A nanobody against a UPF0102 protein

A tryptophan, set in a helix among charged neighbours, is the most distinctive residue of this site, which also takes in strands and loops. The target is the UPF0102 protein G4O08_08545 from an Anaerolineae bacterium, possibly one domain of it. All structures here are computed, and the binding outcomes are estimated from them rather than measured.

Target: MSRARRKMGMWGEKVAAAYLAERGYEILERNVRNAEGELDIVAKQGDWIVFVEVKARGSQEFGSPEEALTVSKQDRLRKTAWAYLEERECLDALWRIDVVAIEGTQAGGVDRLEHYEYAVGGGMNP

Starting nanobody: DVQLQESGGGLVQAGGSLRLSCAASGSISSENQVGWWRQAPGKEREFVARIVRSRTATLADSVKGRFTISIDSAENTLALQMNRLKPEDTAVYYCFAQSMNLYWGQGTQVTVSS

Predicted structure:
């Protein structure tokens, strides 16, 4: 993974965390790892535990940051989130997995941010 | 995999009642939580009600006192009794079941006319 892509990911995560905090989410943890994988942001909104996958792209990159997650990535996120909840004895809480998609750069700021609730496993049925 | 099928939606006058039902292909009581969401036209999804570990019910503030959620273990169905319906209850109602995986039904339309 290139150094520039790692910087973009870290910046995107900071932006997403700030966005969530401004909207009343409590940021519980960032960059959590367990045996199943990694969670970018774990937040709480009222009774909800919200796992947030952050997707960030530079303004000069082609494509959209909100590109759909692969089935494999979605499965891994669900397993990672479940392990997190089980370890903390929070299985009786409501929980969901969201995506925050960000376009911009650290130097230039945020050009666009979209927050997709229930983006994994439970998205809106058509 | 758990497959979910909602039924019981329809058109009702304000103040009326409807009972939604959700049939599941697997045991509903084995899921960590089961419940209902809804989505009104032009609005985001809204949590309605859930049962955790087949015992504890949680309802959204907007429906407390009007809606009741229950499991019929013998029929393996989840029910949502909706009383004193208001036009703002108009939405597609989705059944869900969740443990490690989250499963949704296809939804059933509820329309409350004034």
């Amino acid at each position: 993974m290139s150094r520039a892509r790692r910087k973009m990911g870290m910046w995107g995560e900071k932006v997403a965390a700030a966005y969530l905090a401004e909207r009343g989410y409590e940021i519980l943890e960032r960059n959590v790892r367990n045996a199943e994988g990694e969670l970018d942001i774990v937040a709480k909104q009222g009774d909800w535990i919200v796992f947030v996958e952050v997707k960030a792209r530079g303004s000069q990159e082609f494509g959209s940051p909100e590109e759909a997650l692969t089935v494999s990535k979605q499965d891994r996120l669900r397993k990672t989130a479940w392990a997190y909840l089980e370890e903390r004895e929070c299985l009786d809480a409501l929980w969901r997995i969201d995506v925050v998609a960000i376009e911009g750069t650290q130097a230039g700021g945020v050009d666009r941010l979209e927050h997709y609730e229930y983006a994994v496993g439970g998205g809106m049925n058509p | 995999d758990v497959q979910l099928q909602e039924s019981g939606g329809g058109l009702v006058q304000a103040g009326g009642s409807l009972r939604l039902s959700c049939a599941a292909s697997g045991s509903i009581s084995s899921e960590n939580q089961v419940g209902w969401w809804r989505q009104a036209p032009g609005k985001e999804r809204e949590f309605v009600a859930r049962i955790v570990r087949s015992r504890t019910a949680t309802l959204a503030d907007s429906v407390k006192g009007r809606f009741t959620i229950s499991i019929d273990s013998a029929e393996n169905t989840l029910a949502l009794q909706m009383n004193r319906l208001k036009p703002e209850d108009t939405a597609v109602y989705y059944c869900f079941a969740q443990s490690m995986n989250l499963y949704w039904g296809q939804g059933t339309q509820v329309t409350v006319s004034s």

Numbering is sequential along each chain, with no antibody scheme. The starting design, which the model cannot place reliably on the target, is the first running best.

The N101->F variant's predicted binding outperforms the starting design. The nanobody now settles into a pose, with F101 in CDR3 against the target's R78. An aromatic ring can lie along an arginine side chain, which may offer an anchor that the small, polar asparagine does not. The edit is carried forward.

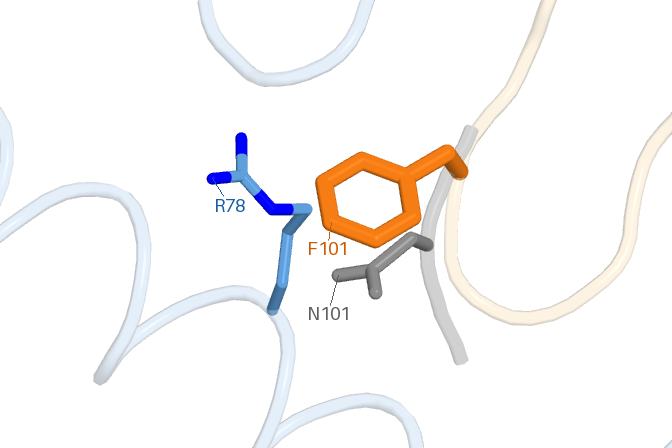
N101->F near the target's R78, with the old side chain gray, the new one orange and target residues blue. These views use one predicted model apiece and draw its polar contacts as dashes; only those that persist from model to model count as bonds in the text.

With M100->R and L102->V together in CDR3, predicted binding suffers badly. Beforehand, M100 rests on the target's K79 and W82, while L102 meets the target's Y118 and forms a backbone-to-backbone hydrogen bond with its G123. Afterwards the pose is uncertain. Placing arginine near a lysine could cause repulsion, but the effects of the edits cannot be separated. Both are dropped.

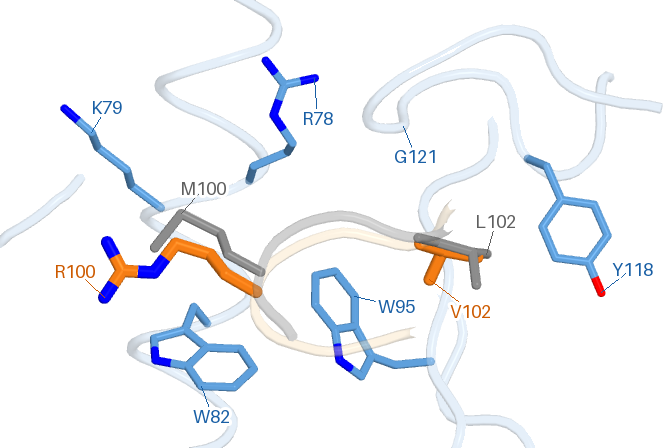
L102->V and M100->R, with the target's R78, K79, W82, W95, Y118 and G121.

Our model suggests that R50->P, in CDR2, hinders recognition of the target. Arginine hydrogen-bonds to the backbone of the target's D92; proline cannot, and touches its L94 instead. The pose shifts: the binder's Q33 trades its bond to A93 for contact with L94, its F47 moves from L94 to W48 and Y118, and its W37 leaves W48. The lost polar contacts plausibly contribute, and R50 stays.

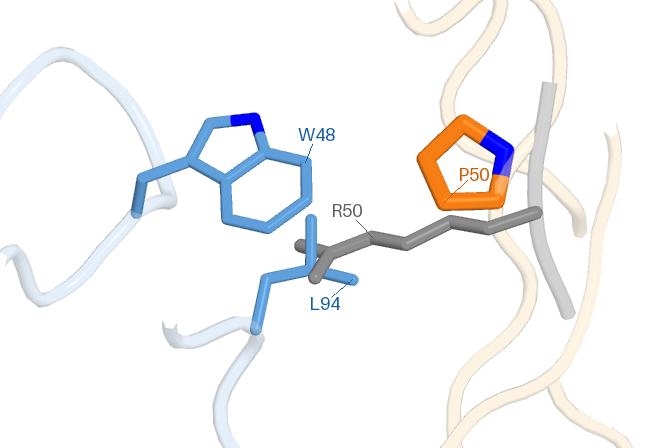
R50->P with the target's W48 and L94, the old binder laid onto the new pose.

The L102->W variant's predicted binding falls far below the running best. Leucine's contact with the target's Y118 and its backbone bond to G123 give way to an unresolved pose. The large indole may be too bulky for this part of CDR3. The edit is discarded.

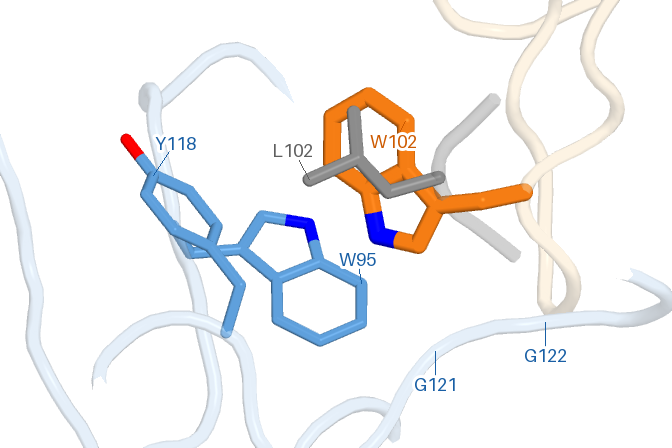
L102->W, with the target's W95, Y118, G121 and G122.

On the matter of M100->Y, predicted binding suffers. Methionine lies against the target's K79 and W82, whereas with tyrosine no dependable pose emerges. Perhaps the loop, as it sits in this design, accommodates a flexible chain more readily than a rigid ring. M100 is retained.

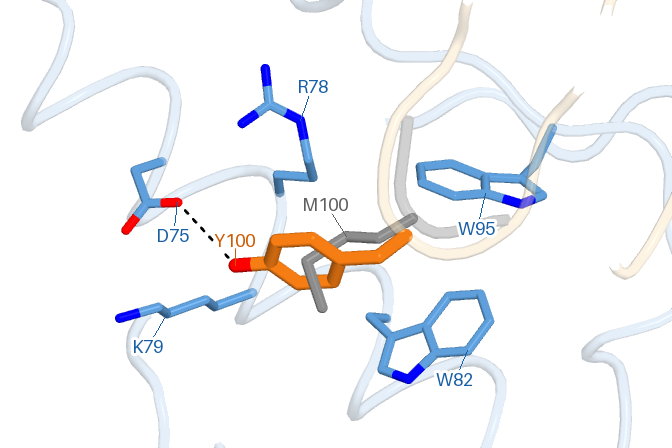
M100->Y, with the target's D75, R78, K79, W82 and W95.

Our model suggests that R50->K with S99->N hinders recognition. In the running best, R50 bonds to the backbone of the target's D92, and S99 in CDR3 only grazes its W82 and W95. The variant cannot be placed with confidence. Lysine keeps the charge but lacks arginine's reach and hydrogen-bonding geometry, though the larger asparagine could equally be responsible. Neither edit is kept.

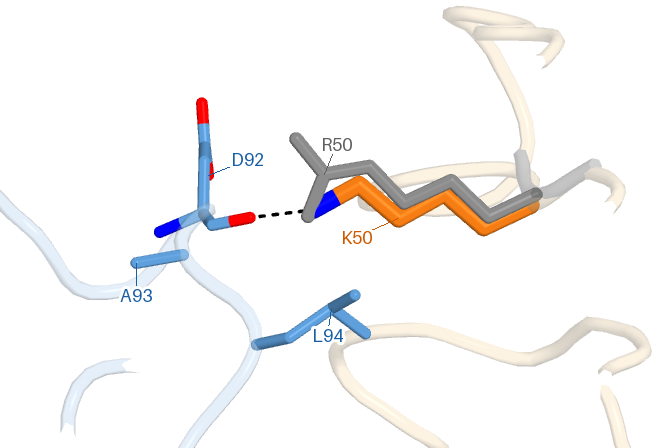
R50->K, with the target's D92, A93 and L94.

The variant with Q33->N and M100->L roughly parallels the running best in predicted binding. In CDR1, Q33 bonds to the backbone of the target's A93; the shorter N33 bonds to the backbone of both D92 and A93 and touches L94. L100 keeps the target's W82 but exchanges K79 for R78. The binder's R50 and R53 also gain contact with L94 and D92, respectively. The added contacts bring no net gain, and the running best stands.

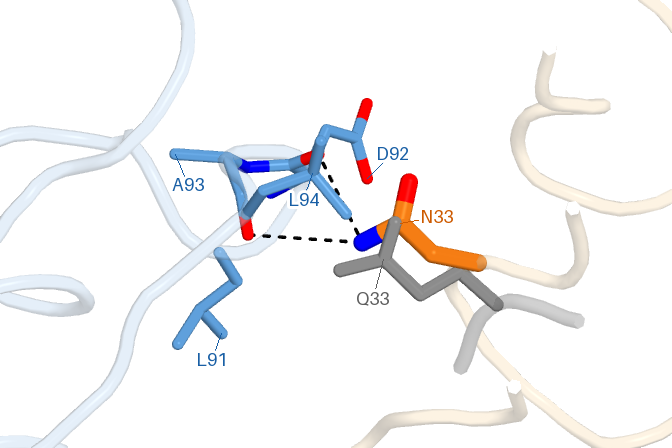
Q33->N, with the target's L91, D92, A93 and L94.

With R53->S in CDR2, predicted binding weakens. R53 only brushes the target's D92, yet the serine variant has no settled pose. So light a contact hardly explains this, although attraction between the opposite charges may help orient this design. R53 remains.

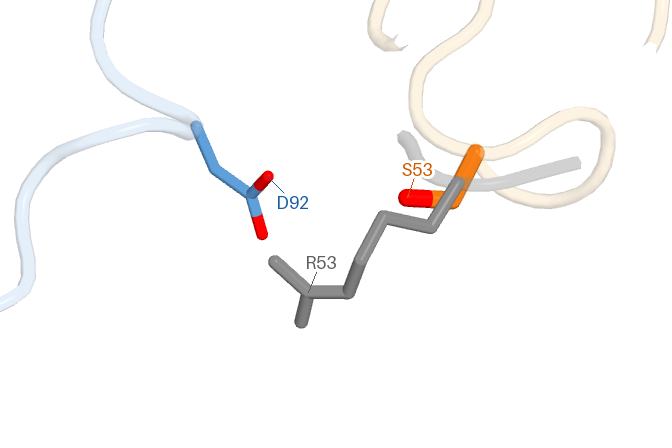
R53->S, with the target's D92.

Our model suggests that N32->I with V52->K hinders recognition. N32 in CDR1 hydrogen-bonds to the backbone of the target's L91, and V52 in CDR2 sits against its D92. After the edits, placement is unreliable. Isoleucine has no side-chain group for that bond, and lysine may crowd the loop despite its complementary charge. Either could be the cause, and both are set aside.

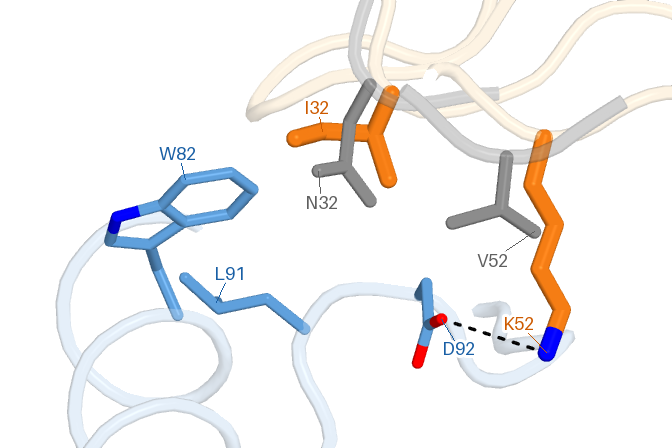
N32->I and V52->K, with the target's W82, L91 and D92.

The variant with Q33->N and L102->S far outperforms the running best in predicted binding. N33 again extends the backbone bonding from the target's A93 to D92 and touches L94. S102 gives up leucine's contacts with the target's Y118 and G123, and just skims W95, G121 and G122. The binder's W37 and R50 gain L94 as its F47 loses it, and its R53 closes on D92. A small residue at 102 may let the nanobody seat better, but neither edit is tested alone. Both are carried forward.

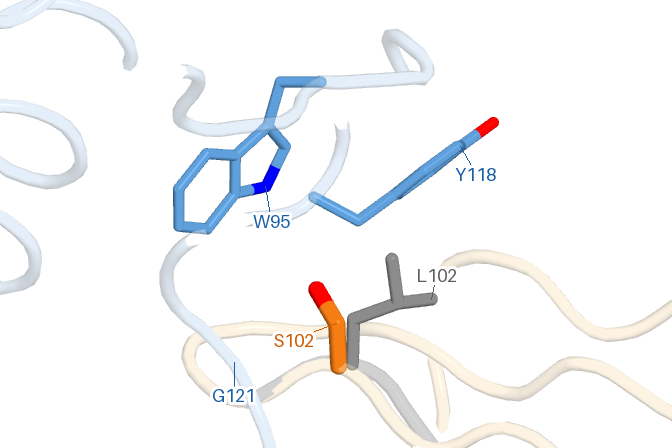
L102->S, with the target's W95, Y118 and G121.

On the matter of R50->L, predicted binding suffers severely. Both arginine and leucine lie against the target's L94, so the contacts do not explain the drop. Arginine's charge, close to the acidic D92 of the target, may matter. The edit is rejected.

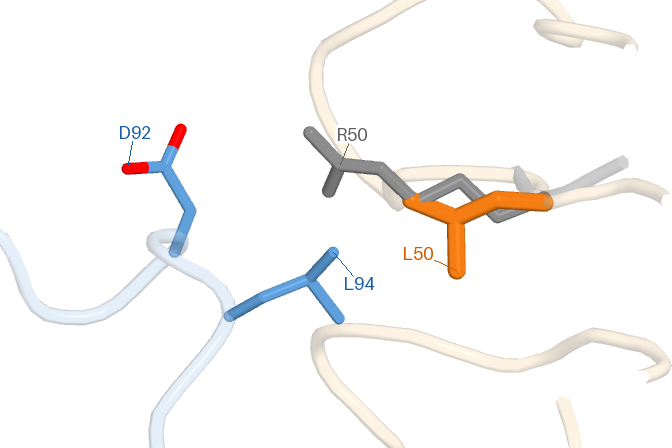
R50->L, with the target's D92 and L94.

Our model suggests that M100->Y, made on the present running best, enhances recognition. Methionine and tyrosine both touch the target's R78, K79 and W82, but a broad ring may cover these long side chains and the indole more fully. The same edit scored lower before N33 and S102 were present, so its value appears to depend on how the nanobody is seated. Y100 is carried forward.

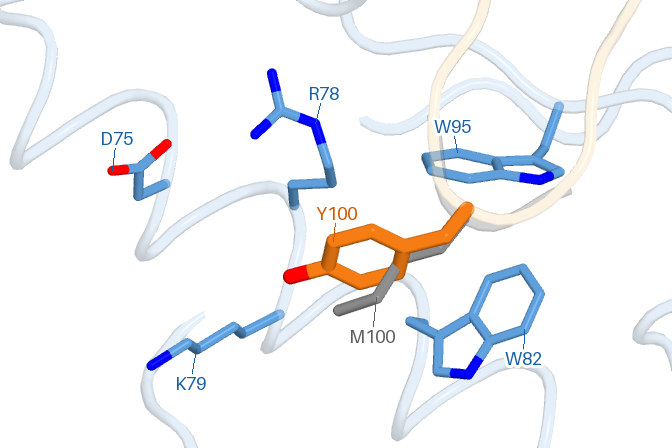
M100->Y, with the target's D75, R78, K79, W82 and W95.

The Y103->N variant's predicted binding parallels the running best. Neither residue at this CDR3 position holds a lasting contact with the target, which probably explains the tolerance. Elsewhere, the binder's R45 gains the target's M124, and its S99 loses a backbone hydrogen bond to W95. Y103 stays.

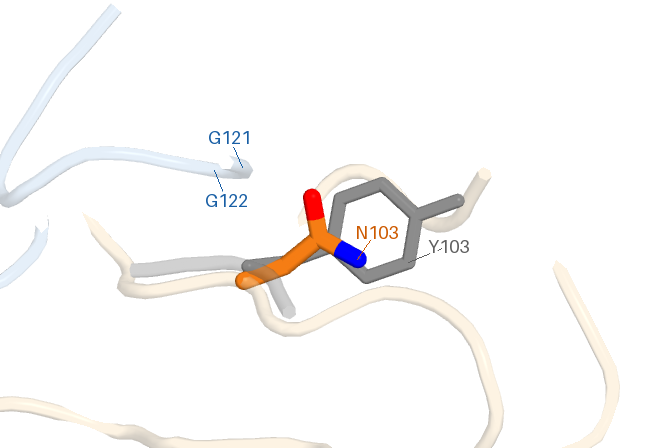
Y103->N, with the target's G121 and G122.

With T58->I in CDR2, predicted binding is essentially unaffected. Neither side chain engages the target steadily. The binder's R50 gains a salt bridge to the target's D47, while its N33 loses the bond to A93, changes that may offset each other. The edit is not kept.

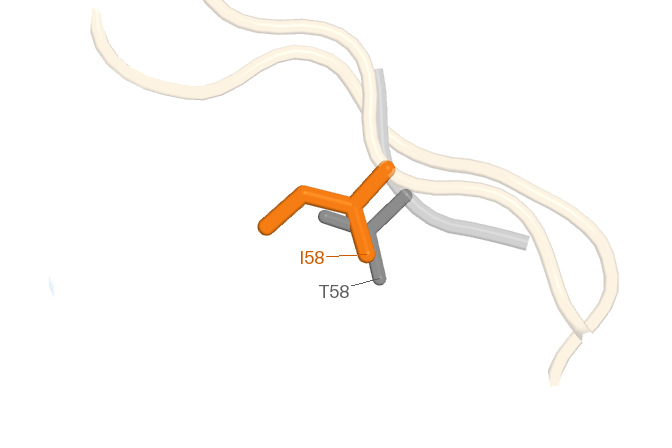
T58->I, with no target residue close enough to be drawn.

Our model suggests that F101->Y has little effect on recognition. Both rings lie on the target's R78, and tyrosine also reaches G122. The shared ring seems to be what counts, with the hydroxyl adding little. F101 is retained.

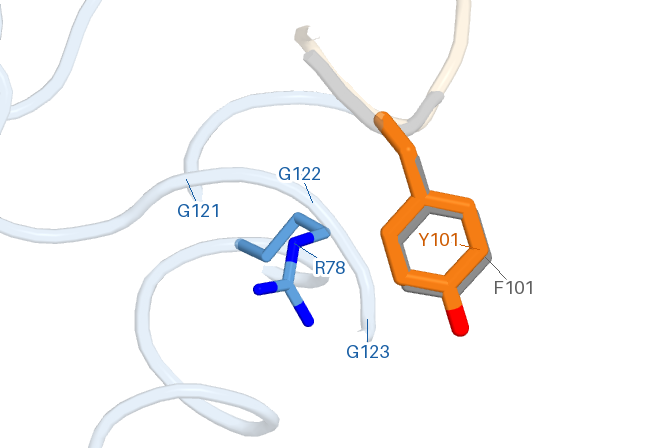
F101->Y, with the target's R78, G121, G122 and G123.

The R50->I variant's predicted binding greatly underperforms the running best. Isoleucine preserves the contact with the target's L94, as leucine does, so again the contacts leave the result unexplained. Together these variants suggest that arginine supplies something beyond nonpolar packing, perhaps its charge or length. R50 stays.

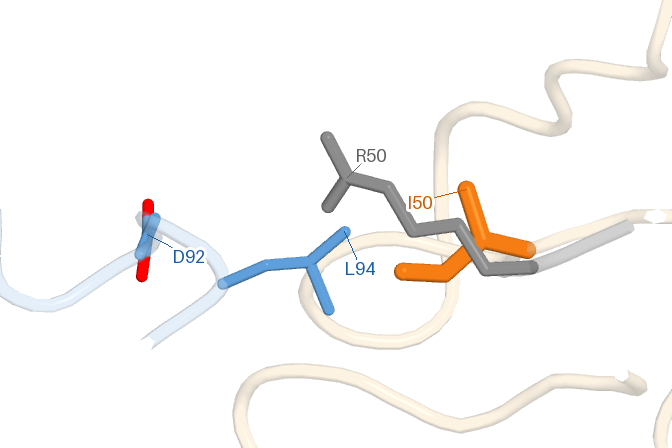
R50->I, with the target's D92 and L94.

On the matter of F96->Y, at the base of CDR3, predicted binding suffers. Either ring meets the target's W48, and the binder's F101 even gains G122. No lost contact accounts for the decline, though a hydroxyl may be costly in these nonpolar surroundings. The edit is dropped.

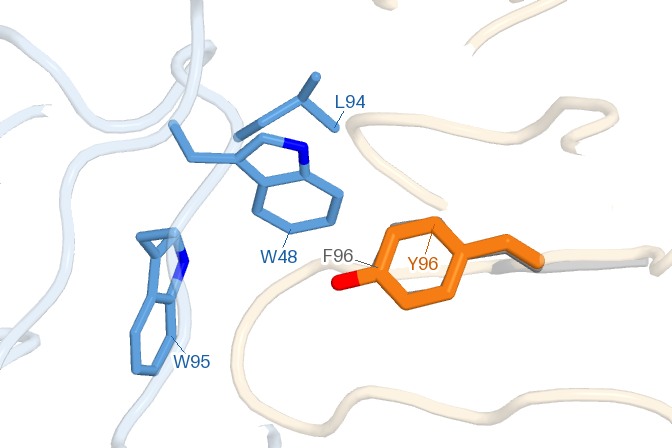
F96->Y, with the target's W48, L94 and W95.

Our model suggests that R53->S with Y103->N leaves recognition about unchanged. Arginine's packing and salt bridge with the target's D92 dwindle to a faint touch from serine. N103 grazes the target's G121, where tyrosine has no steady partner, and the binder's S99 loses its backbone bond to W95. R53->S lowers predicted binding in the earlier design, so the fuller interface may now depend less on this arginine, unless N103 compensates. Neither edit is kept.

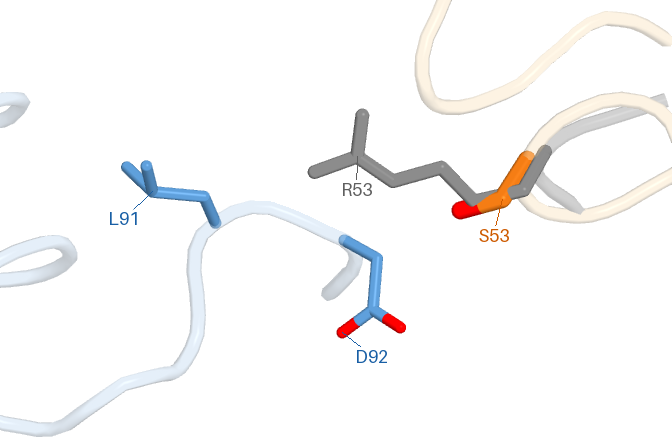
R53->S, with the target's L91 and D92.

The overall best design carries Q33->N, M100->Y, N101->F and L102->S. Its predicted binding is far better than that of the start, and its interface is modelled with confidence.

Final nanobody: DVQLQESGGGLVQAGGSLRLSCAASGSISSENNVGWWRQAPGKEREFVARIVRSRTATLADSVKGRFTISIDSAENTLALQMNRLKPEDTAVYYCFAQSYFSYWGQGTQVTVSS

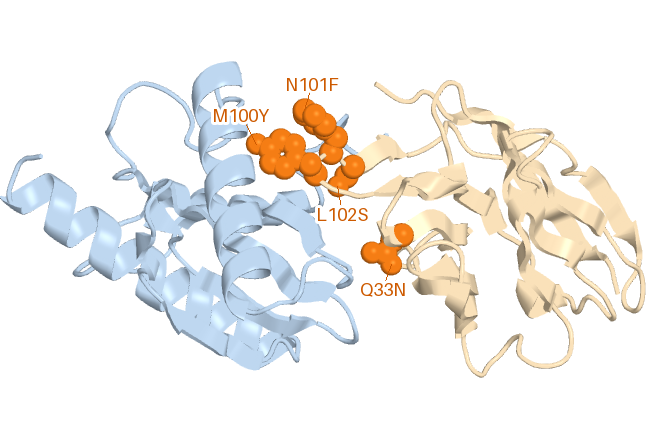
The final complex, with the target pale blue, the binder pale orange and side chains that differ from the start as orange spheres.

Against the target's helix, the predictions favor aromatic residues in CDR3: phenylalanine or tyrosine at 101 over R78 and, once N33 and S102 are present, tyrosine at 100 over R78, K79 and W82. Along the target's loop from L91 to L94, they favor side chains that can hydrogen-bond to backbone, here the binder's N32 and N33, with V52 against D92 and arginine at 50 beside L94. The salt bridge from the binder's R53 appears less essential in the final design.

On the target's strands, W48 is met by the binder's W37 and F96, and W95 by hydrogen bonds from its Q98 and S99, while the binder's W104 covers the loop residue Y118. The best design has a small serine at 102, and positions 58 and 103 tolerate the substitutions tried. The predictions argue against nonpolar replacements for R50, tryptophan at 102 and a hydroxyl on the ring at 96.